Q: The surface this nanobody covers on aspartate 1-decarboxylase is mostly strands and loops, with many charged side chains. How can we judge mutations against it, beginning from these sequences?

Target: MQRIMLRAKLHRVTVTQADLNYEGSCGIDQDLLDAADMKEFEKIELYNVNNGERFSTYIIKGERGSGEISLNGAAARRAHLGDQLIICTYAPMSDEEIAAYKPKVILVNEKNGIKEIKKF

Starting binder: QVQLQESGGGLVQPGGSLRLSCAASGFTLSKYFMSWVRQAPGEGREWVSDIHGFGSLTYYADSVKGRFTIARDNVKNTLYLLMDSLKSDDTAVYYCARIYVVYADENGYEYWGQGTQVTVSS

Co-folded model of the target and the binder:
């Protein structure tokens, strides 16, 4: 039996760009992707702290060191520039994988700089 | 090649205004946090203002709030600092810089301009 488990979380990242005219995706600074072990085109679940919207999209790599969290296409209707998001990825895991597993939670400041990488 | 070129400094009387410009090349200005930093004679560098996100995420040092405005023209790829109600304490060399966002406690300035002198005297 596999359970869908939280694998990684970016906690309260700030939206730096929202553009309706581009194809739907979420651009994420590659330093944040590396810290959370997230990959380009990986599915993410996004929770907007400011307005309560919940939506999903896929990752596009953002410029390293830029602090980018960009929402494009339909995703841009779910947030405004400056909103805070919780960005999660989930994975199916067996009981054996769960026993060896530690989710990563990345805490950031207002510029999306890493404050802490929390491991359980 | 990343380059930053400041201009618009000069001599101005107290209460006057100036607009500084920073022309950026080799990167898209709107993708990065950009900063104005100043250095008065004999002093360390003092952070002035930051901007990111197509010009709507702005931050200011307490010493300049309400008097200075950071702005950006994405078409010209140029950063501005609009300075009003200038005081003698604002006399400094003003630099624009690109911030490298890594860890929350420290921001690195990875590229700097050469600076432009602002002198406020009667």

A: Every structure and binding effect here is computed rather than measured. Numbering is sequential along each chain, not by antibody convention.

Q: In the binder, His52 touches target Thr16 and hydrogen-bonds to Ser66's backbone, Phe54 meets Gln17, and Ala104 sits against Asn109 and Lys115, pairing backbones with Ile114. Say we make His52→Ser + Phe54→Tyr + Ala104→Leu. Gain, loss, or no real change?

A: A large predicted loss, with no reliable binding pose. Serine may fall short of Ser66, or leucine may crowd the backbone pairing.

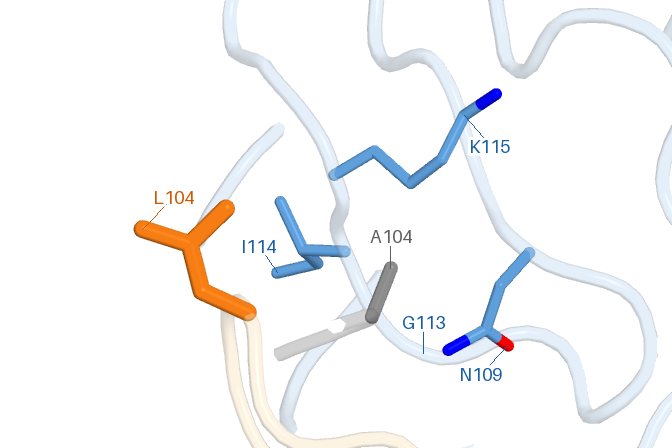
Ala104→Leu beside target Asn109, Ile114 and Lys115, with the old side chain gray, the new orange and target residues blue. In every panel, a dashed line is a polar contact in that particular model; a bond that most other predictions lack is treated as absent in the text.

Q: In CDR3, Val102 makes a backbone hydrogen bond with target Ile114, and Tyr103 leans on that residue. Which direction does binding move with Val102→Arg + Tyr103→Trp?

A: Upward in the predictions, making this the running best. Arg102 keeps the bond and reaches target Asp31, while Trp103 covers Ile114 and Ile117. Complementary charge and broader hydrophobic contact plausibly outweigh packing lost at target Leu81, Glu110 and Arg64.

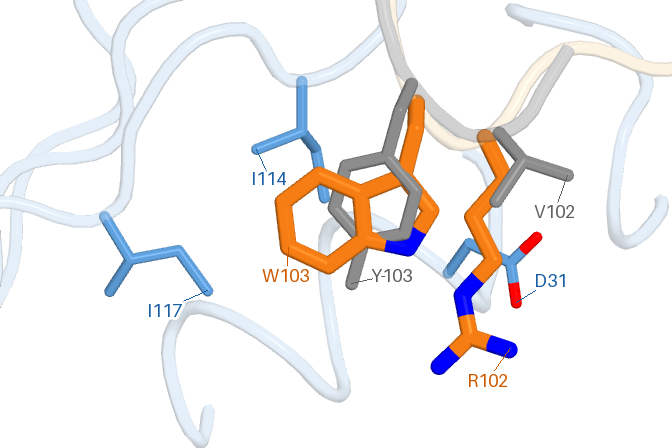
Val102→Arg + Tyr103→Trp with target Asp31, Ile114 and Ile117.

Q: CDR1's Phe33 rests against target Lys111. How does Phe33→Met + Arg102→Pro compare with the running best?

A: It is predicted to bind much more weakly, without a dependable pose. Proline lacks an amide hydrogen, which probably disrupts pairing with target Ile114.

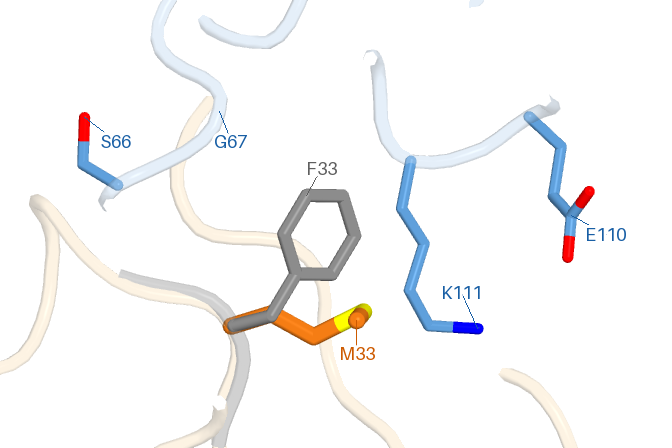
Phe33→Met on the earlier pose, near target Gly67 and Lys111.

Q: Tyr32 hydrogen-bonds to target Glu63 and touches Ser66; CDR2's Ser56 contacts target Leu81. Is binding preserved, improved, or reduced following Tyr32→Phe + Ser56→Ile?

A: Roughly preserved in the model, so the running best stays. Both positions keep their packing, and the lost hydrogen bond appears dispensable.

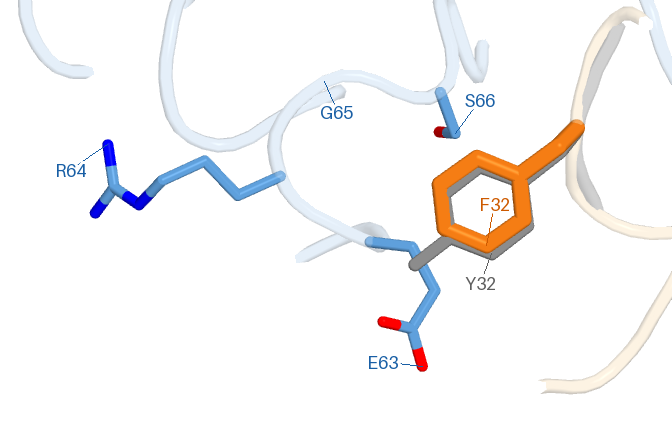
Tyr32→Phe beside target Glu63 and Ser66.

Q: Say we try Tyr32→Gln + Phe33→Ala + Ser56→Trp, at those same contacts with target Glu63, Ser66, Lys111 and Leu81. Gain, loss, or neither?

A: A steep computed loss, and the placement becomes uncertain. Removing two neighboring rings may strip away CDR1's packing, though the bulky tryptophan could contribute.

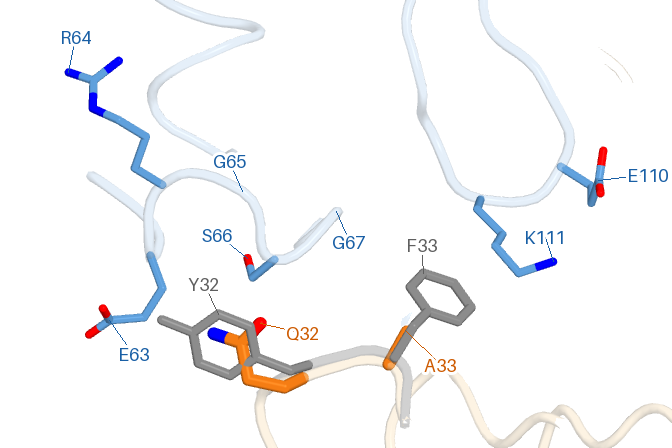
Tyr32→Gln + Phe33→Ala on the earlier pose, near target Glu63, Ser66 and Lys111.

Q: In CDR2, Asp50 forms a salt bridge with target Lys111, and Leu57 lies against Thr14 and Thr16. Which way does Asp50→Lys + Leu57→His move binding?

A: Sharply downward, by prediction, with no trustworthy pose. A likely cause is repulsion between two lysines where the salt bridge was.

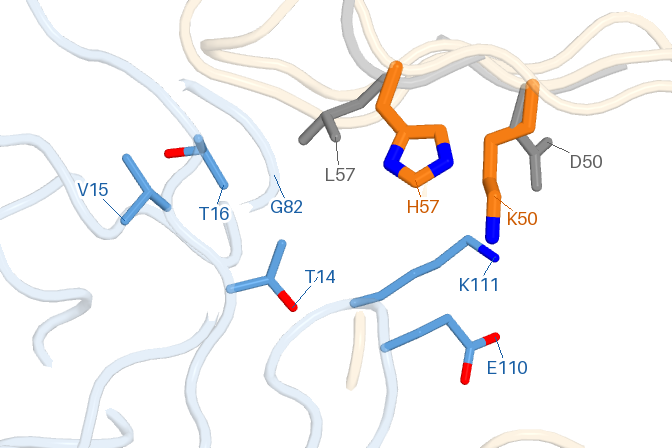
Asp50→Lys + Leu57→His on the earlier pose, near target Thr14, Thr16 and Lys111.

Q: Gly53 grazes target Thr16, and Ala104 adjoins Asn109, Ile114 and Lys115. How does Gly53→Asn + Ala104→Gln compare with the running best?

A: Its modelled binding is far weaker, and its pose unresolved. Both mutations enlarge small residues where room may be scarce.

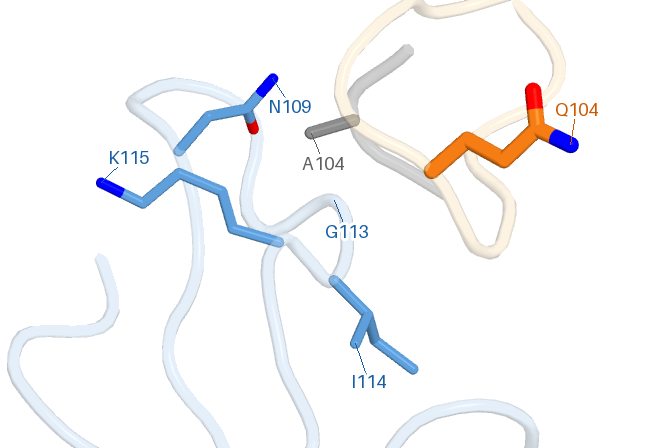
Ala104→Gln on the earlier pose, near target Asn109, Ile114 and Lys115.

Q: His52 and Leu57 share target Thr16, also reaching Ser66 and Thr14 respectively. Does His52→Arg + Leu57→Gly preserve, improve, or reduce binding?

A: It greatly reduces predicted binding, leaving no clear pose. Glycine removes the leucine's packing surface, and arginine may not reproduce histidine's hydrogen-bond geometry.

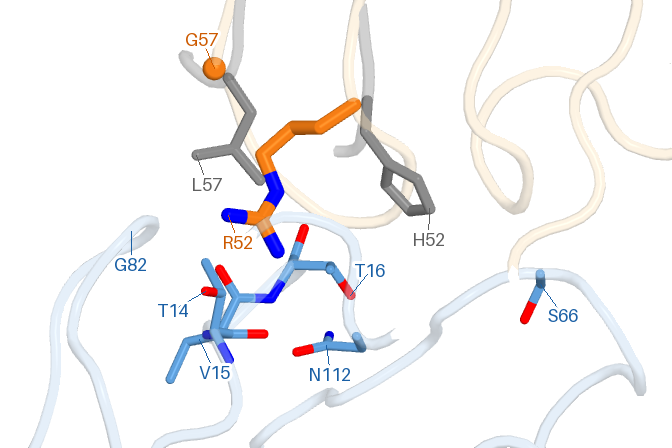
His52→Arg + Leu57→Gly on the earlier pose, near target Thr14, Thr16 and Ser66.

Q: Binder Lys31 brushes target Glu63 and Ser66, Gly53 skims Thr16, and Trp103 covers Ile114 and Ile117. Suppose we make Lys31→His + Gly53→Thr + Trp103→Ala. Gain, loss, or no change?

A: A heavy loss is expected, with no convincing complex. Losing the large ring over two isoleucines is a plausible cause, though this mutant cannot isolate it.

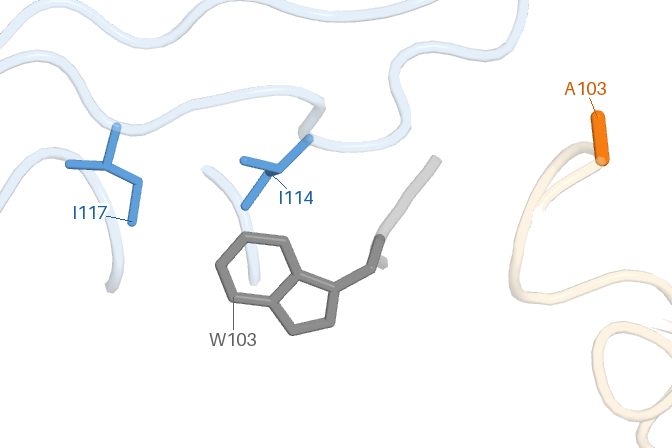
Trp103→Ala on the earlier pose, near target Ile114 and Ile117.

Q: Tyr32 and Phe33 contact target Glu63, Ser66 and Lys111, while Tyr59 just reaches Glu110. Where does binding go with Tyr32→Glu + Phe33→Arg + Tyr59→Gln?

A: Far downward in the predictions, which settle on no pose. Three rings disappear, and like charges may end up facing target Glu63 and Lys111.

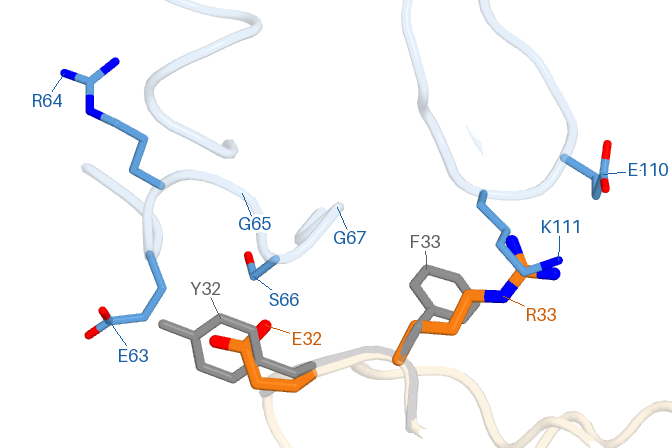
Tyr32→Glu + Phe33→Arg on the earlier pose, near target Glu63 and Lys111.

Q: Tyr59 lightly touches target Glu110, Ile99 grazes Gly65 and Lys111, and Ala104 nestles against Asn109 and Lys115. How does Tyr59→Ile + Ile99→Trp + Ala104→Leu compare with the running best?

A: Much weaker binding is predicted, with no reliable placement. Added bulk at either CDR3 position could obstruct the loop's close approach.

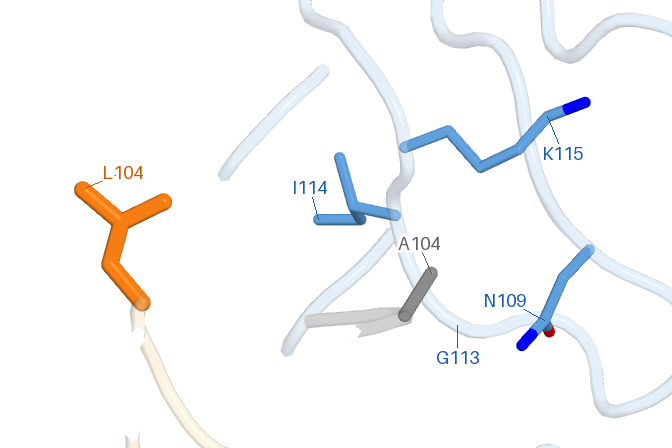
Ala104→Leu on the earlier pose, near target Asn109 and Lys115.

Q: Phe54 rests on target Gln17, and Ile99 hardly reaches Gly65 and Lys111. Is binding preserved, improved, or reduced following Phe54→Met + Ile99→Glu?

A: Improved, by prediction, and this mutant becomes the running best. Met54 keeps the Gln17 contact, while Glu99 joins binder Asp50 in salt-bridging target Lys111, the likeliest source of the gain. Binder Leu57 regains target Leu81, and Val101 loses Ser66.

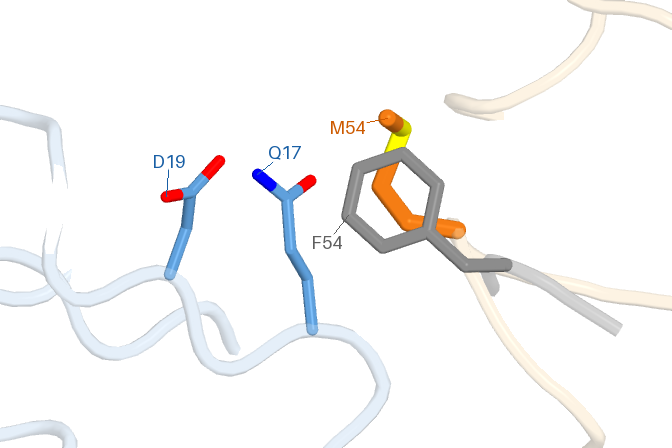
Phe54→Met beside target Gln17 and Asp19.

Q: Binder Lys31 now contacts target Glu63, and Val101 pairs backbones with Gly65 while touching Gly67. Say we introduce Lys31→Leu + Val101→Thr. Gain, loss, or neither?

A: A large modelled loss, with the pose in doubt. Leucine removes a positive charge near an acid, and threonine's hydroxyl may suit the packing poorly. Either could matter.

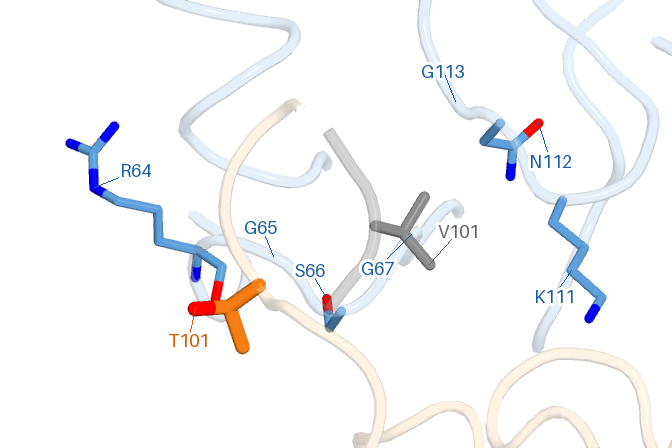
Val101→Thr on the earlier pose, near target Gly65 and Gly67.

Q: Met54 touches target Gln17, Ser56 now only brushes Leu81, and CDR3's Gly108 has no consistent target contact. Which direction does Met54→Gly + Ser56→Tyr + Gly108→Val take binding?

A: Upward in the model, giving a new running best. Gly54 only skims target Thr16 and Gln17, Tyr56 grazes Leu81, and Val108 finds no steady partner, so their own contacts don't explain it. Binder Tyr59 gains a hydrogen bond to target Glu110's backbone and contact with Lys111, perhaps because CDR2 settles differently.

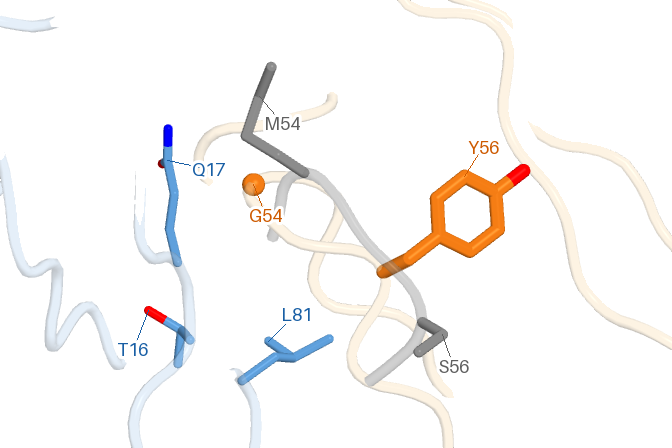
Met54→Gly + Ser56→Tyr with target Thr16, Gln17 and Leu81.

Q: Gly54 skims target Thr16 and Gln17, Arg102 meets Asp31, and both Arg102 and Ala104 pair with target Ile114. How does Gly54→Leu + Arg102→Asn + Ala104→Gln compare with the running best?

A: It is expected to bind far more weakly, and no credible pose emerges. Lost charge attraction and crowding at binder position 104 are both possible causes.

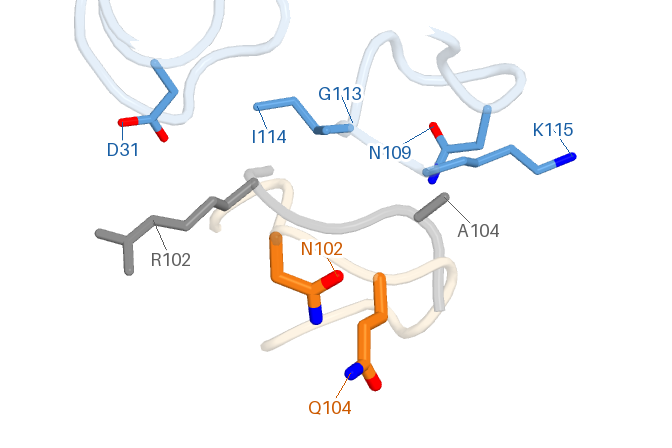
Arg102→Asn + Ala104→Gln with target Asp31, Asn109, Ile114 and Lys115.

Q: Which design ranks highest overall?

A: The one carrying Phe54→Gly + Ser56→Tyr + Ile99→Glu + Val102→Arg + Tyr103→Trp + Gly108→Val. It is predicted to bind far better than the start, with a confidently modelled interface.

Its sequence: QVQLQESGGGLVQPGGSLRLSCAASGFTLSKYFMSWVRQAPGEGREWVSDIHGGGYLTYYADSVKGRFTIARDNVKNTLYLLMDSLKSDDTAVYYCAREYVRWADENVYEYWGQGTQVTVSS

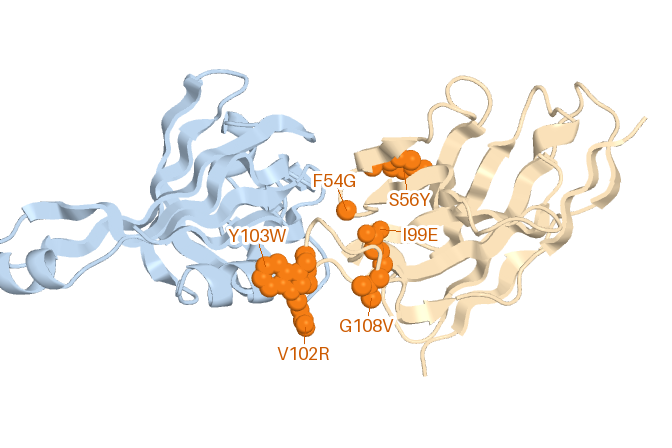
The whole final complex, target pale blue and binder pale orange, with side chains that differ from the start as orange spheres.

Q: What does this target want from a binder?

A: The predictions favor surrounding target Lys111 with acids at binder positions 50 and 99 and aromatic rings at 33 and 59. They favor a CDR3 whose backbone bonds to target Gly65 through Val101 and to Ile114 through positions 102 and 104. Along that loop, Tyr100 and a positive Arg102 meet target Asp31, and a large ring at 103 covers Ile114. In CDR2, His52, Leu57 and the backbone of Gly55 hold target Thr16, while binder positions 54 and 56 accept varied side chains. Position 32 seems content with either tyrosine or phenylalanine.

They disfavor positive charges facing target Lys111, proline in the paired backbone, stripping CDR1's rings, and leucine or glutamine in place of the small Ala104. Every mutant combines mutations, so each single-position preference remains an inference.